Biochemist: The surface this antibody Fv covers on peptidyl-tRNA hydrolase is mostly helical and rich in charged side chains, with a short stretch of loop alongside.

The target sequence is: MKQVIAARTDIGMGQGKLAAQVAHASLKAYEHTDDRAQRQWKQQGQKKVVVKASGERELYQIAEEAKAKGLPSGLIEDAGHTQLEPGTPTAVAVGPAADADVDEITGDLPLF

The starting binder is: VH: QVQLVQSGAEVKKPGSSVKVSCKASGYTFTDYIINWVRQAPGQGLEYLGIIHTIRGKTNYNEKFKGRVTITADKSTSTAYMELSSLRSEDTAVYYCARVNALDEDDEEGKEVWGQGTMVTVSS VL: DVVMTQSPLSLPVTLGQPASISCRSSQSLLDSDGNTLLYWFQQRPGQSPRRLIYQVSNRDSGVPDRFSGSGSGTDFTLKISRVEAEDVGVYYCMQDIQLPKTFGQGTKLEIK

Predicted starting complex, target first:
């Protein structure tokens, strides 16, 4: 099992911000995961992979792909850093779920 | 100014295939997803599938498993729906629609429908 | 598949009078983020469908304020406070909680 987190690269997040957004997305997707899958993922070491997304439109499309496949997901928005736009997305997590299922959505995205 | 323009009406024999095109203009094609929906004469709406336009990921209604293929060509901003092994029950108007994935309050991302393509399947 | 049931299927209304259309889903349309994924569409004679309402009660831009949506869980209503001649057509509810997206059978609104 694994979880894949896509973080956008077009807005210049600093390392600390990126790490926090990835962590938020990971937790949100986990909270949407059923109890059995949560336990299995934890027992296997909670494998996480971080990949690049080109921007907010790709984050939205990844989230919708996860929903379409019935996979857990967590889309994270950072409204506190922009004065112009409420709810700017920064990262989306898919899984934890079977590696093959997660790879159908995220397997062609470049590693961070 | 956002437009989806579909290919013209088609008459097909049972067992053949049809490929309907959906040309997008007035917006960035990869910003939104494309749904395909059909409507048999005098009937309601039926979902066929979707394509996520950035990387071409698709999801299909299982009712049509193995018969429907949805594709997109980013260079021409055009989505395609192909339905194979046609039956008389496939006689319908086929629509494409641009939809906004998960950002529904985006005024620029307002849902837009093509004009429809009549496909008639008769012997 | 989630089954969407509309009533009535035919709705003759006198101009200027209210109209009400009911939609019931076979399961809750509430997602994990607290959004209810119920939509209303209008199809005027000879035209493509047009989305009127998203997420139960939010009007799309350009939709007159005489249209309103309400409901929760599995029971939803579209209301037209004062029917106008341009409102003639078929109205559909739709769910997007899980794929395939499914529509109600439609309600044909006519002026009597």

Numbering is sequential along each chain, with no antibody scheme applied.

Structural biologist: All the structures and binding outcomes here are computed predictions, not measurements.

Biochemist: How would binding shift if the binder took on heavy-chain R55->E?

Structural biologist: It would likely weaken sharply. This CDR-H2 arginine forms salt bridges with target E58, E65 and D108, hydrogen-bonds to the backbone of target I105, and lies against D108 and L109. The mutant cannot be placed reliably, presumably because glutamate brings a negative charge into an acidic patch. The starting design remains the parent sequence, the best so far, on which the next mutant is built.

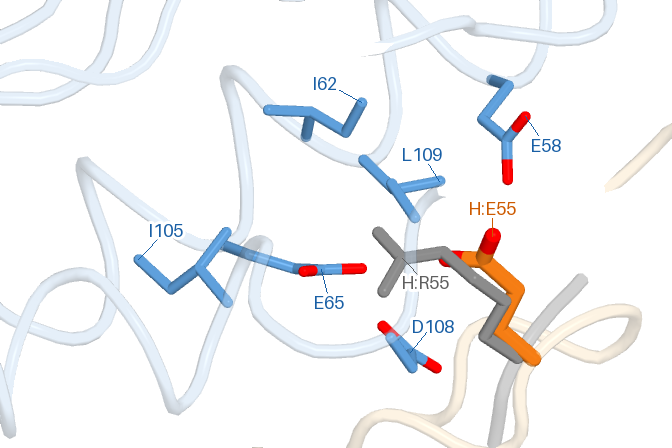
Heavy-chain R55->E is overlaid on the parent pose, with the old side chain gray, the new one orange, and target E58, I62, E65, I105, D108 and L109 blue. Each close-up shows one of several predicted models, with close polar atoms joined by dashes; a bond that most other predictions lack is treated as absent in the text.

Biochemist: Does combining heavy-chain A101->L and L102->N with light-chain S32->K weaken the interaction?

Structural biologist: No, it is predicted to tighten, and all three enter the parent sequence. In CDR-H3, alanine touches only target E64, whereas leucine also reaches Y60 and Q61, plausibly covering more of the helix. The neighboring asparagine keeps the contact with target Y60 but gives up A63. The CDR-L1 lysine still rests against target H32 and adds a hydrogen bond to its backbone.

Elsewhere, heavy-chain N100 gains a hydrogen bond to target R57, heavy-chain Y32 loses its contacts with that arginine, and heavy-chain I33 loses touch with target E64. This mutant alone cannot show which replacement matters.

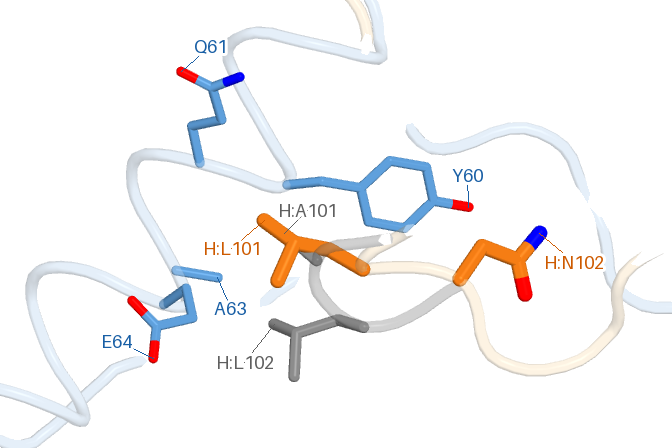
Heavy-chain A101->L and L102->N are shown with target Y60, Q61, A63 and E64.

Biochemist: Is light-chain L99->S likely to strengthen binding?

Structural biologist: Yes, likely, so it is carried forward. Both side chains touch target A68 from CDR-L3, while heavy-chain N100 loses its hydrogen bond to target R57. A smaller residue may fit more comfortably here, though the contacts do not explain the gain.

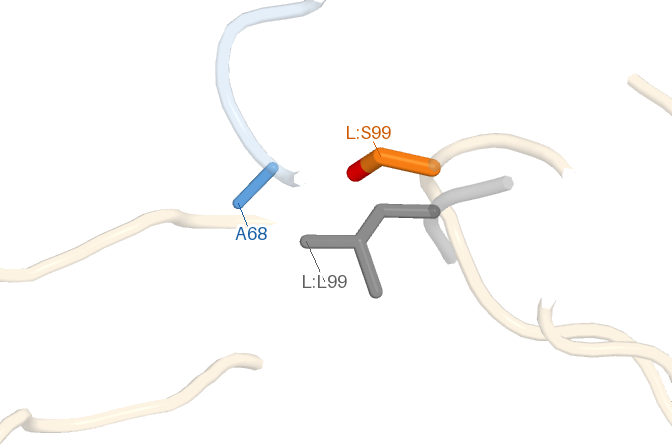
Light-chain L99->S is shown beside target A68.

Biochemist: How does heavy-chain E104->I compare with the parent sequence?

Structural biologist: It probably underperforms by a wide margin, and is dropped. Neither residue at this CDR-H3 position makes a lasting contact with the target. The only difference is a new hydrogen bond from light-chain D33 to target H32, which does not account for the loss.

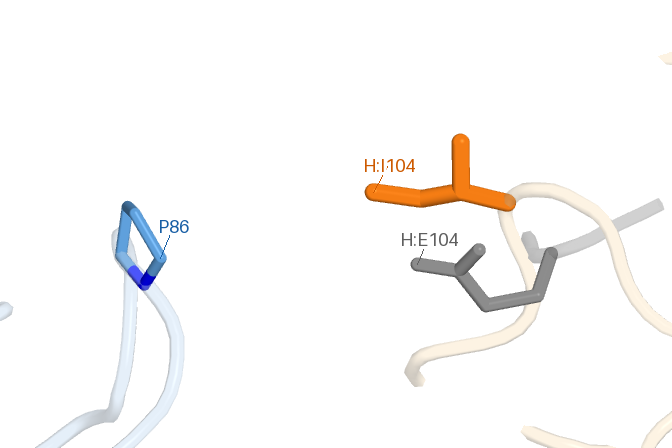
Heavy-chain E104->I is shown with target P86.

Biochemist: What would happen to binding with heavy-chain H52->Y and R55->N plus light-chain K32->L?

Structural biologist: It would likely weaken greatly, so none is kept. In the parent sequence, the CDR-H2 histidine lies against target Q61, E64 and E65 and hydrogen-bonds to E64. No dependable bound arrangement emerges for the mutant, but asparagine cannot form the arginine's salt bridges, and leucine's side chain cannot hydrogen-bond to target H32. Losing the arginine is a reasonable suspect, though the effects cannot be separated.

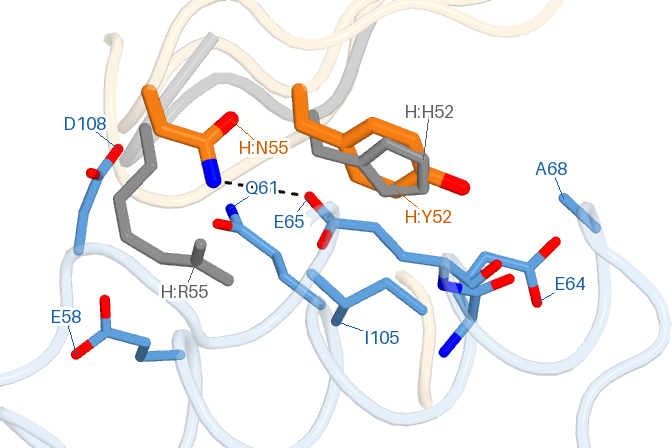
Heavy-chain H52->Y and R55->N are shown among target E58, Q61, E64, E65, A68, I105 and D108.

Biochemist: Does heavy-chain I54->N weaken the interaction?

Structural biologist: Yes, the prediction is much weaker binding, and isoleucine stays. From CDR-H2 it nestles against target R57, E58 and Q61, with a backbone hydrogen bond to Q61. The mutant's position on the target is uncertain. Polar asparagine is probably a poor partner for the carbon-rich stems of those long side chains.

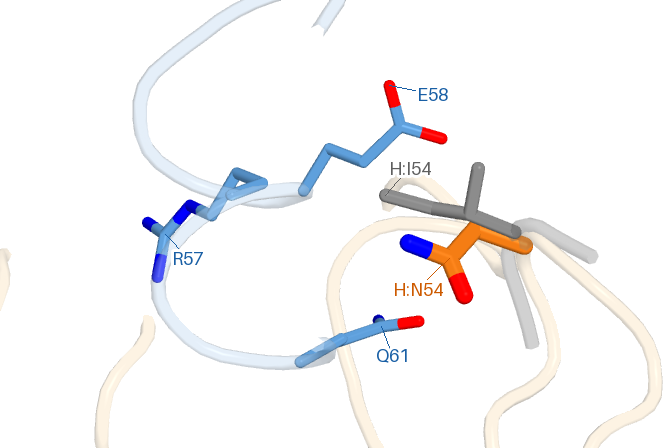
Heavy-chain I54->N is overlaid on the parent pose beside target R57, E58 and Q61.

Biochemist: Is heavy-chain E104->M likely to improve binding?

Structural biologist: No, it probably weakens it severely, so glutamate is retained. Methionine, like glutamate, has no consistent partner on the target. Since both hydrophobic replacements fare badly, the glutamate may support the loop's shape or charge balance, but the contacts offer no explanation.

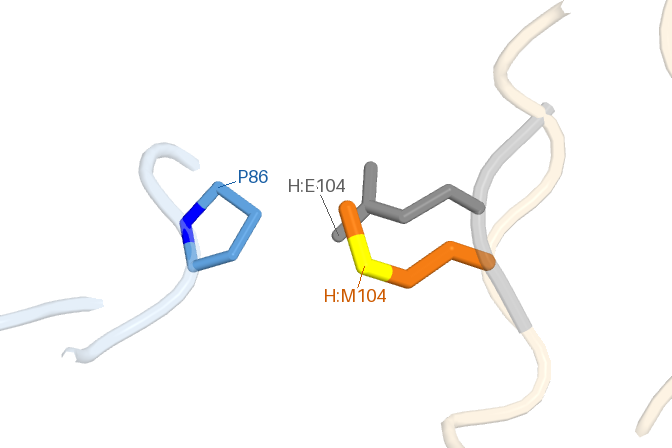
Heavy-chain E104->M is shown with target P86.

Biochemist: Weigh heavy-chain I54->L against the parent sequence.

Structural biologist: It probably falls far short and is set aside. Leucine matches isoleucine in size and is also hydrophobic, yet yields no trustworthy model of the complex. Together with the asparagine result, this suggests that the fit against target R57, E58 and Q61 depends on isoleucine's shape, which branches close to the backbone.

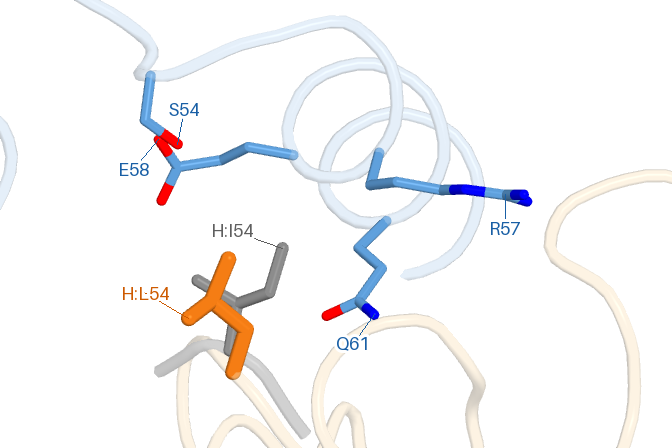
Heavy-chain I54->L is overlaid on the parent pose beside target S54, R57, E58 and Q61.

Biochemist: How would binding shift with heavy-chain H52->F?

Structural biologist: It would probably strengthen, and this mutant becomes the parent sequence. Phenylalanine keeps the packing against target Q61, E64 and E65 while giving up histidine's hydrogen bond to E64. Heavy-chain N100 also regains its hydrogen bond to target R57. A larger, nonpolar ring may cover this helix well enough to outweigh the lost polar contact.

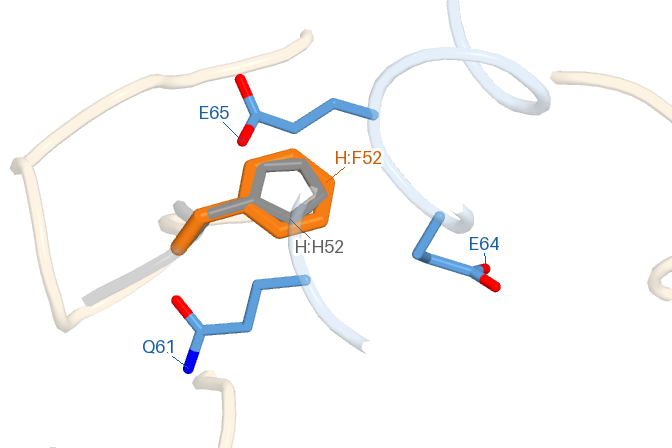
Heavy-chain H52->F is shown against target Q61, E64 and E65.

Biochemist: Does light-chain K32->R loosen the interaction?

Structural biologist: No, predicted binding is essentially unaffected, so lysine stays. Arginine likewise leans on target H32 and hydrogen-bonds to its backbone, so the two long, basic side chains appear interchangeable here.

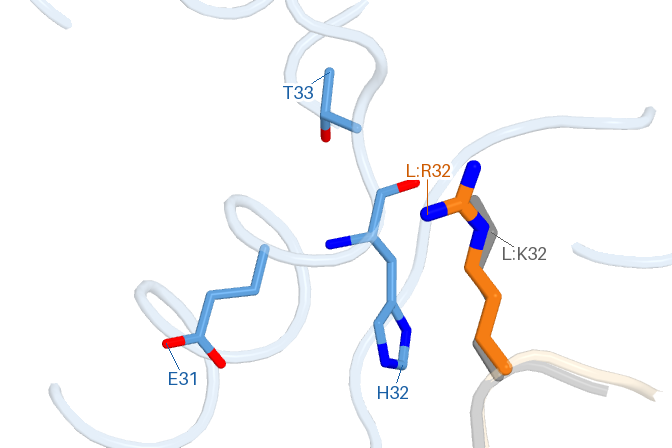
Light-chain K32->R is shown near target E31, H32 and T33.

Biochemist: Is heavy-chain D31->G likely to strengthen binding?

Structural biologist: No, it is probably neutral, and the parent sequence stands. There, this CDR-H1 aspartate meets target R57 through packing, a salt bridge and a backbone hydrogen bond. Glycine keeps only the backbone bond. The salt bridge may add little overall, perhaps because water competes for both charges.

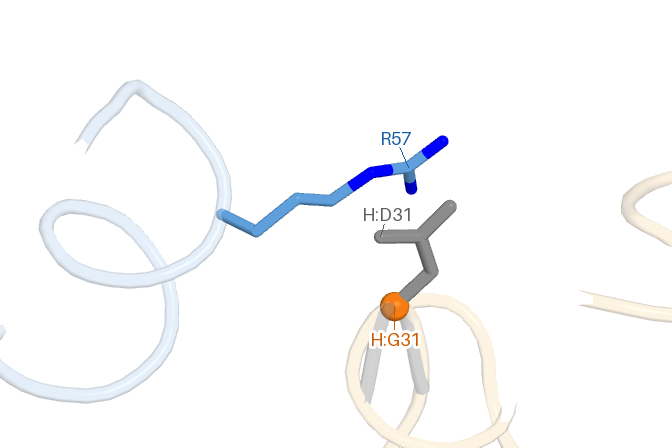
Heavy-chain D31->G is shown beside target R57.

Biochemist: How does heavy-chain D31->Y fare against the parent sequence?

Structural biologist: It probably matches it and is not adopted. Tyrosine lies against target R57 without the salt bridge or backbone hydrogen bond, and heavy-chain N100 loses its bond to the same arginine. These polar contacts seem dispensable, although the ring's packing could be compensating.

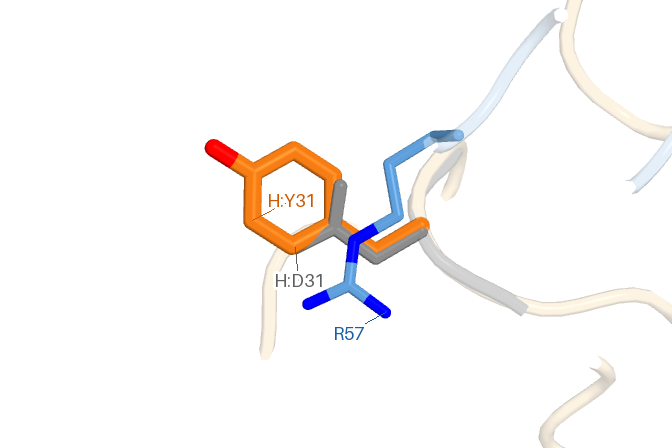
Heavy-chain D31->Y is shown beside target R57.

Biochemist: How would binding respond to light-chain K32->S?

Structural biologist: It would probably not shift, and lysine remains. Restoring the starting serine preserves contact with target H32 but removes the hydrogen bond to its backbone. That suggests the earlier gain from three replacements comes mainly from the heavy-chain pair at 101 and 102, although the background has since changed.

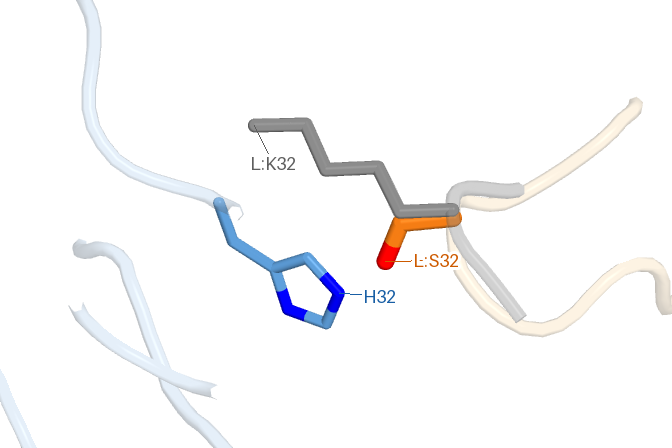
Light-chain K32->S is shown next to target H32.

Biochemist: Does light-chain S99->A weaken the interaction?

Structural biologist: No, it is expected to stay about the same, so serine is kept. Both touch target A68. The hydroxyl therefore seems unnecessary, and serine's advantage over leucine more likely reflects its small size.

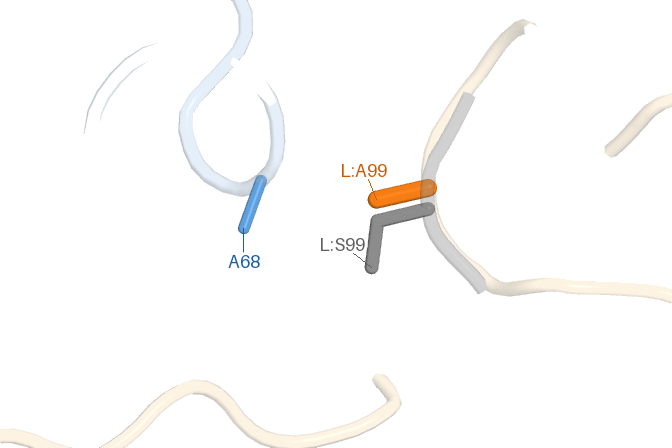
Light-chain S99->A is shown next to target A68.

Biochemist: Is heavy-chain V99->T likely to tighten binding?

Structural biologist: No, it is probably neutral, and valine stays. Neither residue steadily engages the target from the base of CDR-H3, and their similar shapes may leave the loop undisturbed.

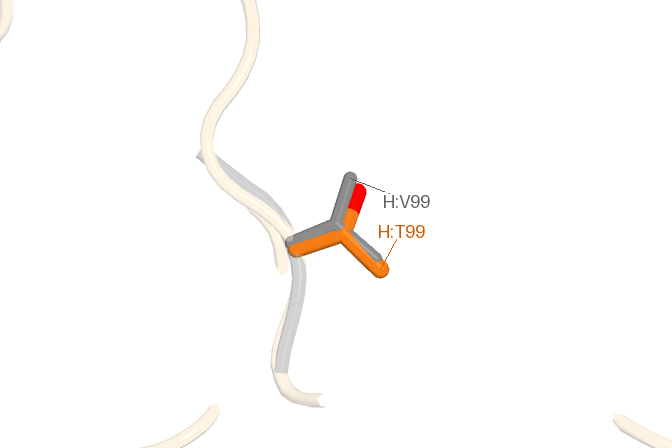
Heavy-chain V99->T is shown with no target residue close enough to draw.

Biochemist: Which design comes out best overall?

Structural biologist: The one carrying heavy-chain H52->F, A101->L and L102->N with light-chain S32->K and L99->S. It is predicted to bind far better than the start, and its interface is modelled with confidence.

Its sequence is: VH: QVQLVQSGAEVKKPGSSVKVSCKASGYTFTDYIINWVRQAPGQGLEYLGIIFTIRGKTNYNEKFKGRVTITADKSTSTAYMELSSLRSEDTAVYYCARVNLNDEDDEEGKEVWGQGTMVTVSS VL: DVVMTQSPLSLPVTLGQPASISCRSSQSLLDKDGNTLLYWFQQRPGQSPRRLIYQVSNRDSGVPDRFSGSGSGTDFTLKISRVEAEDVGVYYCMQDIQSPKTFGQGTKLEIK

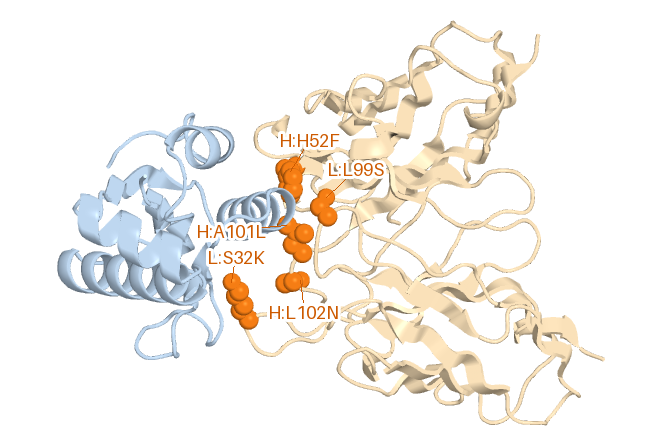
The whole final complex is shown with the target pale blue, the binder pale orange, and side chains that differ from the start as orange spheres.

Biochemist: So what does this target want from a binder?

Structural biologist: The predictions favor an interface centered on CDR-H2. Heavy-chain R55 supplies positive charge to target E58, E65 and D108, heavy-chain I54 fits its branched side chain against target R57, E58 and Q61, and heavy-chain F52 lays a nonpolar ring on the helix. They also favor heavy-chain L101 and N102, taken as a pair, near target Y60, and a small residue at light-chain 99 facing target A68.

Modelled salt bridges join heavy-chain K57 to target D108, light-chain D33 to target K28, and light-chain D96 to target K67, though no mutant tests them. Heavy-chain 31 and 99 and light-chain 32 tolerate the single replacements tried. The predictions argue against an acid at heavy-chain 55, asparagine or even leucine at heavy-chain 54, and hydrophobic replacements for heavy-chain E104, despite its lack of a steady target contact.